The target was a PAS domain-containing protein from a Rhodospirillaceae bacterium.

Target sequence: MVSVKNIALEKVRGPELGTALSRWYQLCGHGGLYRREDLGFGPLVSAPEILNGRSSVIATDADDPGNYVISFYGGDFNVYDDQNFVARRLRELPDKDAVEAVIACYGEAIEAREPLAHHIIGTFGGINVAYDRIIFPTINKANKVDRLVTLSYEISRS

Starting minibinder: MSKIEELEKELLEAREKYREKMKEALKKDPSEEEYLKLLKELAEEFNKIKKKYEKLGMSEEERQLYRELKFKAMIDFDQLGKEVSDENR

Predicted structure:
């Protein structure tokens, strides 16, 4: 069971997420596009504690969202510590309702071409977790969103 | 050699091993499934190293080093795969 609610970027909790958002604006400006071939991922890793442990990268090159690939998954947030989702297509993941929910969020970010934020409440491995997340879309030379970088801040777990 | 230096060495060696495997695969125009297999193997190798050090008791400094090096290795791998895809279009 996953609950996803859009929230304003300025309401996102976690100082590290605010830092990442500020770096985004420094690099591509308000209303600007993050051109991955020019800027890489390096600028987004300026807060490595949060980015490496509580982040993911989704390759969105495919036309079918079920074929999106998890190219990076930081597992610290997740009770599936032994589970490695890297190199998995979204349709291969076991929780189909969660997959449907993340595809919807990813689609919003792809369409917006700018950062979006969500407040998420879900049960993962029997543990209830609440967290905020920013999704940062990056574009390729063809002006298509080719990667989504997600960064999360855990608010609570029980 | 300290435990954190040993951890760093193991992670960098795993990264270099799989970077070389990907470079060799790229010479043969790999399928996406072959690419994903190598990416999965790299991630599994990192996880095995993490498990080894968790049994020894990972400090927060060691855990942060692991996070940083995992991210850098996976992003480097993604960049290598992207370069092949662009060249083959």
């Amino acid at each position: 069971m996953v609950s996803v609610k859009n929230i304003a970027l300025e309401k996102v909790r976690g100082p590290e997420l605010g830092t990442a958002l500020s770096r985004w604006y420094q690099l591509c400006g308000h209303g600007g596009l993050y051109r991955r071939e020019d800027l890489g991922f390096g600028p987004l890793v300026s807060a490595p504690e949060i980015l490496n442990g509580r982040s993911s990268v989704i390759a969105t090159d495919a036309d079918d969202p079920g074929n999106y690939v998890i190219s990076f998954y930081g597992g610290d947030f997740n009770v599936y510590d032994d589970q490695n989702f890297v190199a998995r297509r979204l349709r291969e993941l076991p929780d189909k309702d969660a997959v449907e929910a993340v595809i919807a969020c990813y689609g919003e970010a792809i369409e917006a071409r700018e950062p979006l934020a969500h407040h998420i409440i879900g049960t993962f491995g029997g543990i209830n977790v609440a967290y905020d997340r920013i999704i940062f879309p990056t574009i390729n030379k063809a002006n298509k969103v080719d990667r989504l970088v997600t960064l999360s801040y855990e608010i609570s777990r029980s | 050699m300290s435990k954190i230096e040993e951890l760093e060495k193991e992670l960098l060696e795993a990264r270099e091993k799989y970077r070389e495997k990907m470079k060799e695969a790229l010479k043969k125009d790999p399928s996406e499934e072959e690419y994903l297999k190598l990416l999965k193997e790299l991630a599994e190798e990192f996880n095995k190293i993490k498990k080894k050090y968790e049994k020894l008791g990972m400090s927060e400094e060691e855990r942060q080093l692991y996070r940083e090096l995992k991210f850098k290795a996976m992003i480097d791998f993604d960049q290598l795969g992207k370069e092949v895809s662009d060249e083959n279009r």

All the structures and binding effects that follow came from computation, not from measurement.

## Candidate 1

We began with binder substitutions K40R, A43L, R67Y and F71L. K40 sat near the target's like-charged R88, A43 touched its V86, R67 formed a salt bridge with its D76, and F71 lay against its V45 and F72.

With these made, binding was predicted to be far poorer. The binder shifted, Y67 traded the salt bridge for contact with target L51 and G74, and L71 no longer reached target F72. Either loss may have mattered.

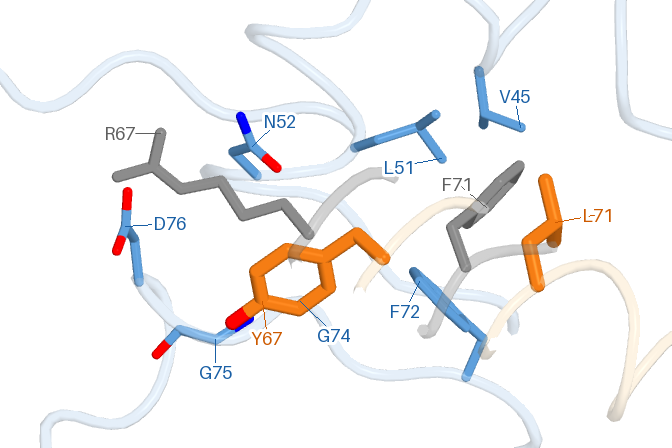
R67Y and F71L near target V45, L51, F72 and D76, with old side chains gray, new ones orange and target residues blue. Only one of the repeated predictions is pictured each time, with dashes for its possible hydrogen bonds; some don't hold up in repeat predictions, and the text doesn't count them.

## Candidate 2

Next came K51G and K70R. Binder K51 paired with target D82, while K70 touched target F72 and hydrogen-bonded to the Y73 backbone.

Afterward, the modelled binder held on about as tightly as the starting design. Arginine preserved the contacts at 70, and glycine gave up the salt bridge, which was apparently dispensable.

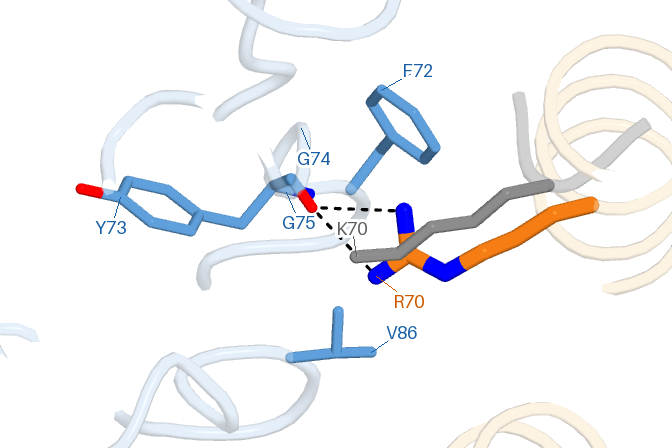
K70R beside target F72 and Y73.

## Candidate 3

This candidate combined N47E, R67Y, D78M and G81H. Binder N47 grazed target D82, R67 and D78 bridged to target D76 and R147, and G81 had no steady partner.

The set appeared detrimental to predicted binding. Y67 touched target G75, and M78 lay among target F41, V57, S71 and R147. The added packing perhaps could not repay the lost charge pairing.

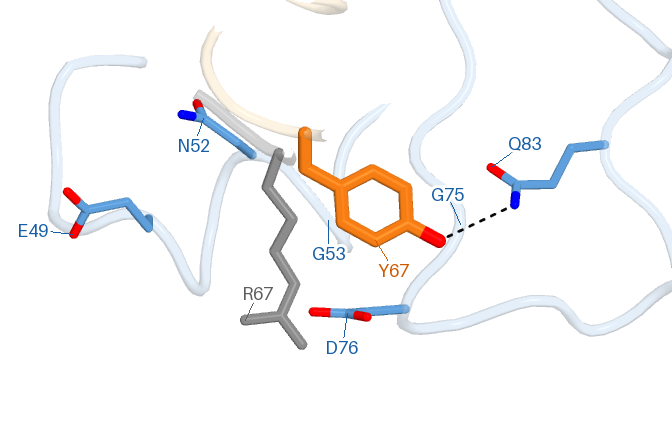
R67Y near target G75 and D76.

## Candidate 4

Here we had E44T, K50L, R67K and D78E. Binder E44 brushed target N84, K50 made no steady contact, and R67 and D78 held their salt bridges.

Binding was expected to be much poorer, and no reliable bound arrangement emerged. The substitutions at 67 and 78 conserved charge, so side-chain geometry may have mattered, but there were no contacts to check.

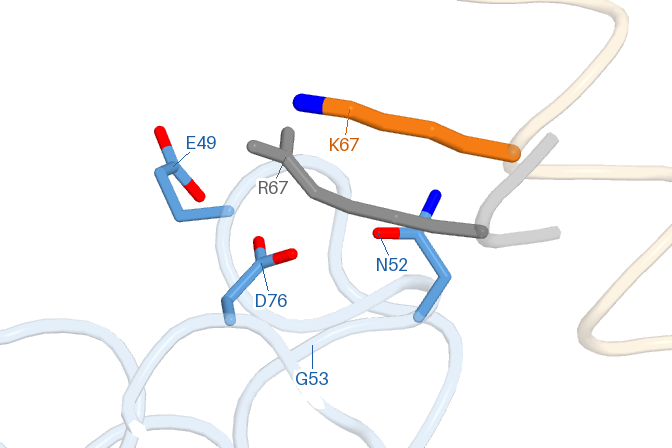
R67K near target N52 and D76.

## Candidate 5

L36D and I75Y altered hydrophobic positions on the binder's second and third helices. L36 rested on target V69 and A87, and I75 on target F41.

The modelled grip was far looser than that of the starting design, and the binder could not be placed with confidence. A carboxylate on a nonpolar patch, or a crowded tyrosine, could have been responsible.

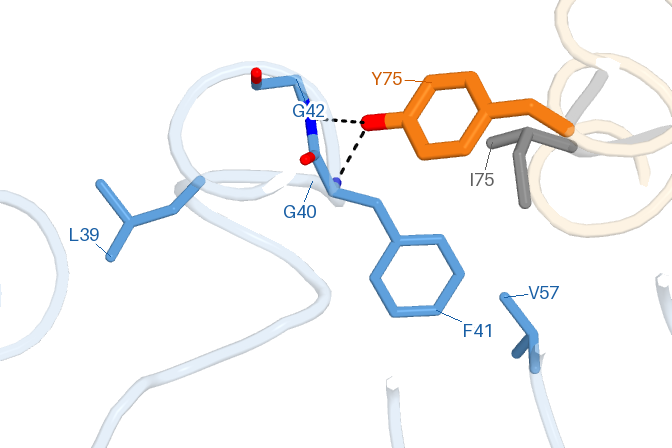
I75Y near target F41 and V57.

## Candidate 6

We then tried A43P and N47L in the binder's second helix, where A43 touched target V86 and N47 skimmed target D82.

The pair looked harmful to predicted binding. P43 contacted target N84 and V86, L47 met target D82, and binder K51 lost its salt bridge. Proline may have strained the helix, and leucine offered little to an acidic neighbor.

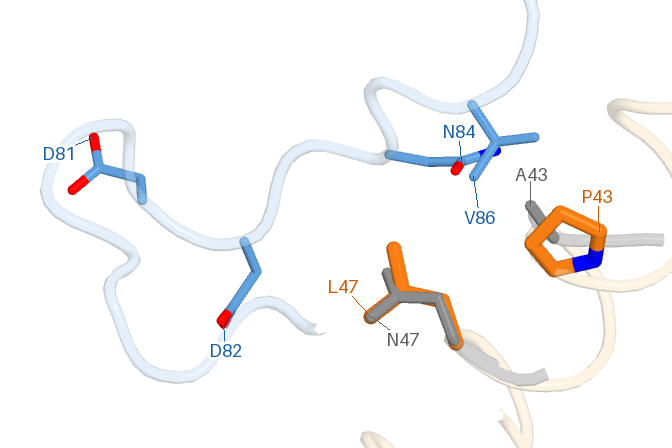
A43P and N47L near target D82, N84 and V86.

## Candidate 7

R67N and K70N shortened two basic side chains on the binder's third helix. R67 had paired with target D76, and K70 had contacted target F72 and the Y73 backbone.

With both made, binding was predicted to be better, and this became the best design so far. N67 hydrogen-bonded to target D76, N70 only grazed target F72, and binder D78 gained a hydrogen bond to target S71. The shorter side chains may have let the helix seat better, though neither was tested alone.

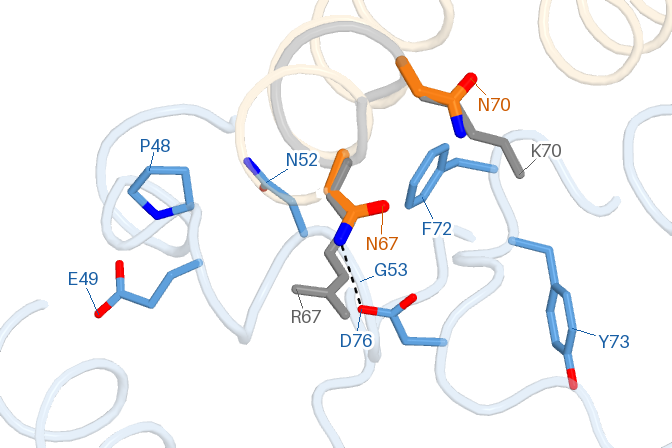
R67N and K70N near target F72, Y73 and D76.

## Candidate 8

On that new background came L36Y, L39F, N67F and I75L. Binder L36 and L39 covered target V69, V86 and A87, N67 bonded to target D76, and I75 touched target F41 and V57.

The modelled binder held on more loosely than the best design so far. The nonpolar contacts survived, and F67 spread over target L51, N52, G53 and F72. Phenylalanine could not hydrogen-bond to D76, however, and the added rings may have fitted poorly.

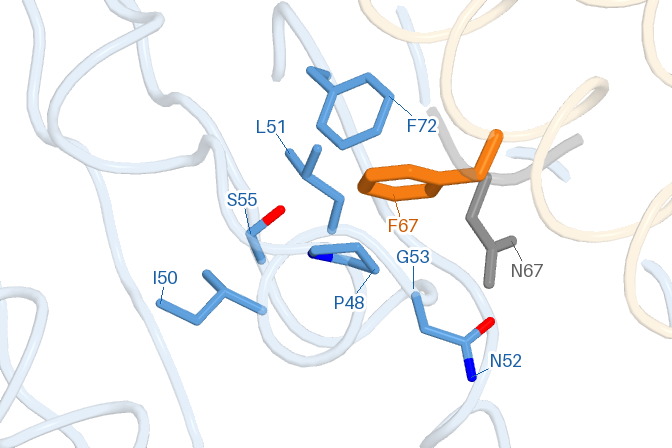
N67F near target L51, N52, G53 and F72.

## Candidate 9

L39E and Q79D introduced acids where binder L39 lay on target V86 and A87, and Q79 hydrogen-bonded to target R36.

They appeared inconsequential for predicted binding. E39 kept leucine's partners, D79 formed a salt bridge with target R36, and binder N67 switched its hydrogen bond from target D76 to N52. Gains and costs may have cancelled.

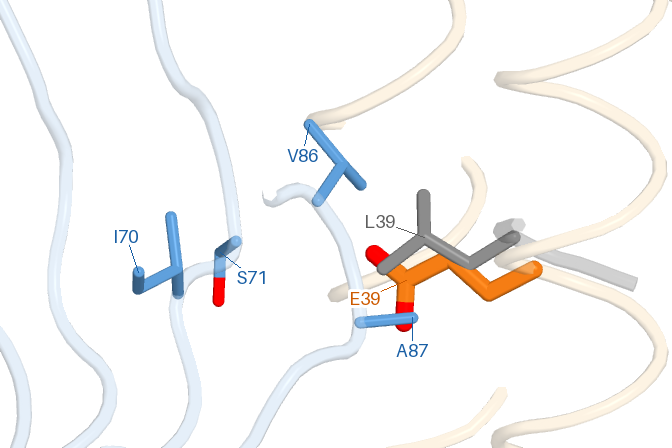
L39E beside target V86 and A87.

## Candidate 10

This candidate carried L36A, A43G, E44I and N70R. Binder L36 and A43 covered target V69, A87 and V86, while E44 and N70 lightly touched target N84 and F72, respectively.

Predicted binding was far poorer. R70 reached the target's Y73 backbone, but A36 and G43 scarcely made contact. Binder L39 lost its packing, and E32 its salt bridge to target R89. Trimming side chains had probably loosened the second helix's hold.

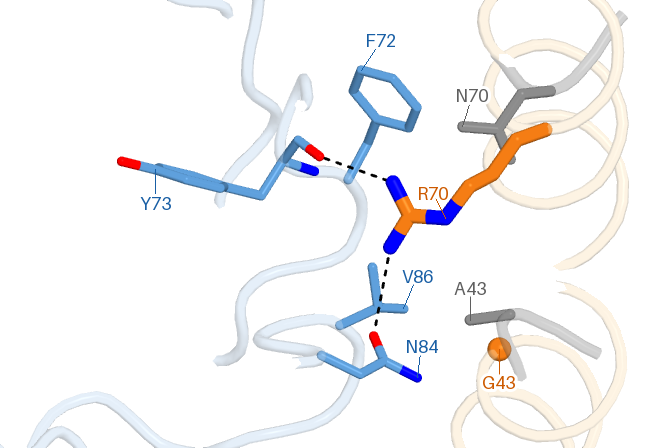
N70R and A43G near target F72, Y73, N84 and V86.

## Candidate 11

E68K, M74H, S85R and D86E all lay along the binder's third helix. E68 brushed target P48 and N52, M74 touched target F72, and S85 and D86 had no steady partners.

The modelled binder held on more tightly, so all four were carried forward. H74 spanned target F72 and V86. R85 bridged to target D61, despite the target's like-charged R147 nearby, and binder K82 paired with target E37. K68 and E86 made little or no contact. The broader packing and new charge pairs plausibly helped, but no substitution was isolated.

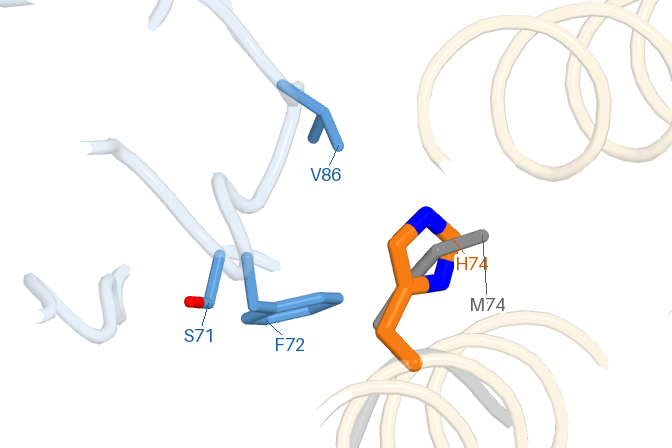
M74H beside target F72 and V86.

## Candidate 12

Next were N47D and Q79N. Binder N47 now had no steady partner, and Q79 hydrogen-bonded to target R36.

Binding was expected to be comparable to the best design so far. D47 gained a hydrogen bond to target N84, without evident reward, and N79 kept the bond to R36, suggesting that either amide could serve.

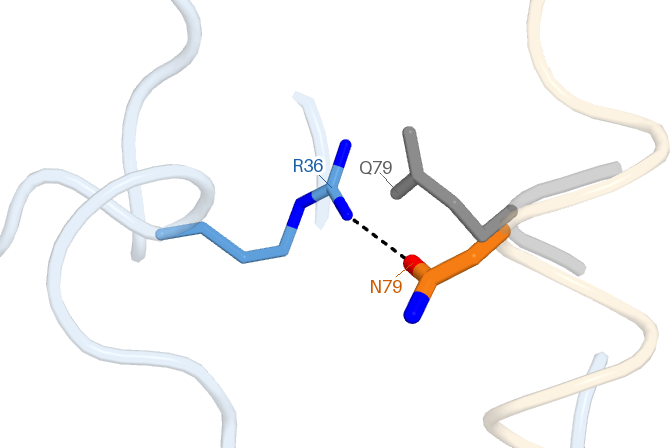
Q79N beside target R36.

## Candidate 13

N47D returned, this time with K82S. Binder K82 sat between an attraction to target E37 and a repulsion from target R36.

The modelled hold was about as tight as that of the best design so far. D47 again bonded to target N84, and binder K51 lost its salt bridge. Serine removed both the attraction and the repulsion at 82, which may have balanced out.

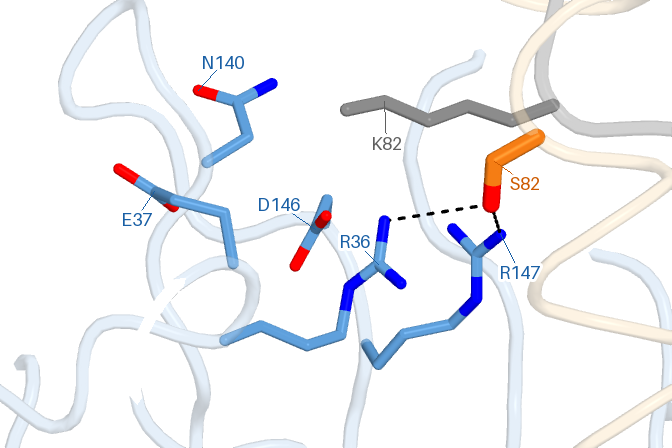
K82S near target R36, E37 and R147.

## Candidate 14

We then had E33W, N67Y, K68L and F71M. Binder E33 paired with target R89, N67 bonded to target D76, K68 grazed target L51, and F71 nestled among target F41, V45, L51 and F72.

These appeared strongly detrimental to predicted binding. Y67 kept the hydrogen bond and L68 settled against target L51, but W33 found no steady partner and M71 lost target F41. The missing salt bridge and the less completely filled hydrophobic patch were plausible causes.

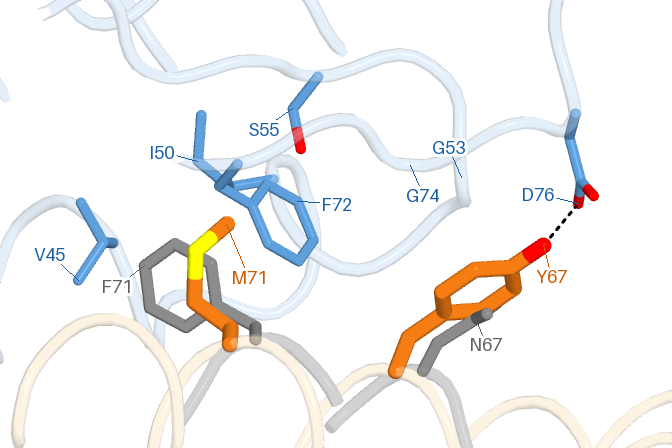
F71M and N67Y near target V45, G53, F72 and D76.

## Candidate 15

This candidate combined L36K, A43G, E44S and Q64L. Binder L36 covered target V69 and A87, A43 contacted target V86 and N84, E44 brushed that same N84, and Q64 had no steady partner.

Binding was predicted to be poorer. S44 bonded to target N84 and L64 reached target I50, but G43 kept only faint contact. K36 put a positive charge near target R89, whose salt bridge with binder E32 disappeared. Repulsion and thinner packing probably outweighed the gains.

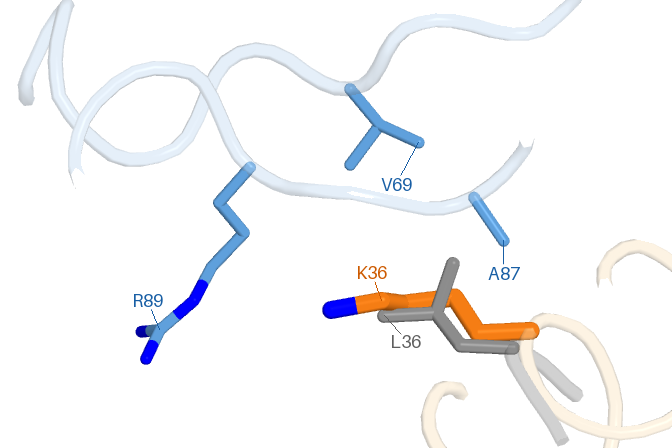
L36K near target V69, A87 and R89.

## What the predictions favored

Candidate 11 was the best design overall, carrying R67N, E68K, K70N, M74H, S85R and D86E. Its interface was modelled confidently, and it was predicted to bind better than the starting design.

Final sequence: MSKIEELEKELLEAREKYREKMKEALKKDPSEEEYLKLLKELAEEFNKIKKKYEKLGMSEEERQLYNKLNFKAHIDFDQLGKEVREENR

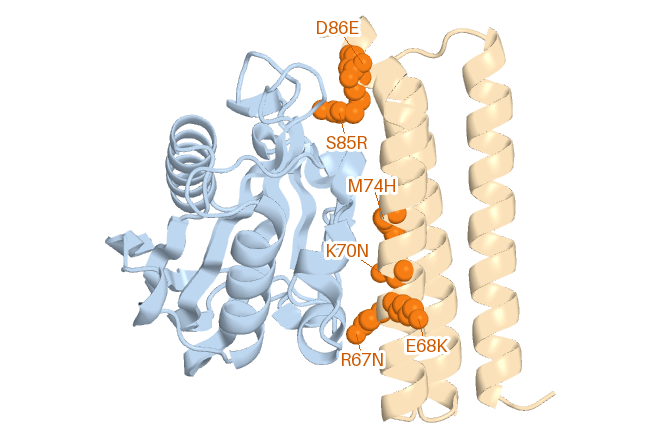
The final complex, with the target pale blue, the binder pale orange and side chains that differ from the start as orange spheres.

Because substitutions always came in groups, these preferences were inferences. On the binder's second helix, the predictions favored leucine at 36 and alanine at 43 against the target's V69, V86 and A87, with glutamates at 32 and 33 facing its R89. On the third, they favored F71 and I75 on the hydrophobic patch around target F41, with H74 across target F72 and V86. Around these sat compact asparagines at 67 and 70, D78 paired with target S71 and R147, and R85 reaching target D61.

Binder positions 47, 51, 79 and 82 seemed more forgiving, and 39 accepted glutamate alongside Q79D. The predictions argued against aromatic rings at 67, smaller side chains at 71, charged or resized ones at 36, and glycine, proline or leucine at 43. Extra contacts elsewhere did not rescue any candidate that made those substitutions.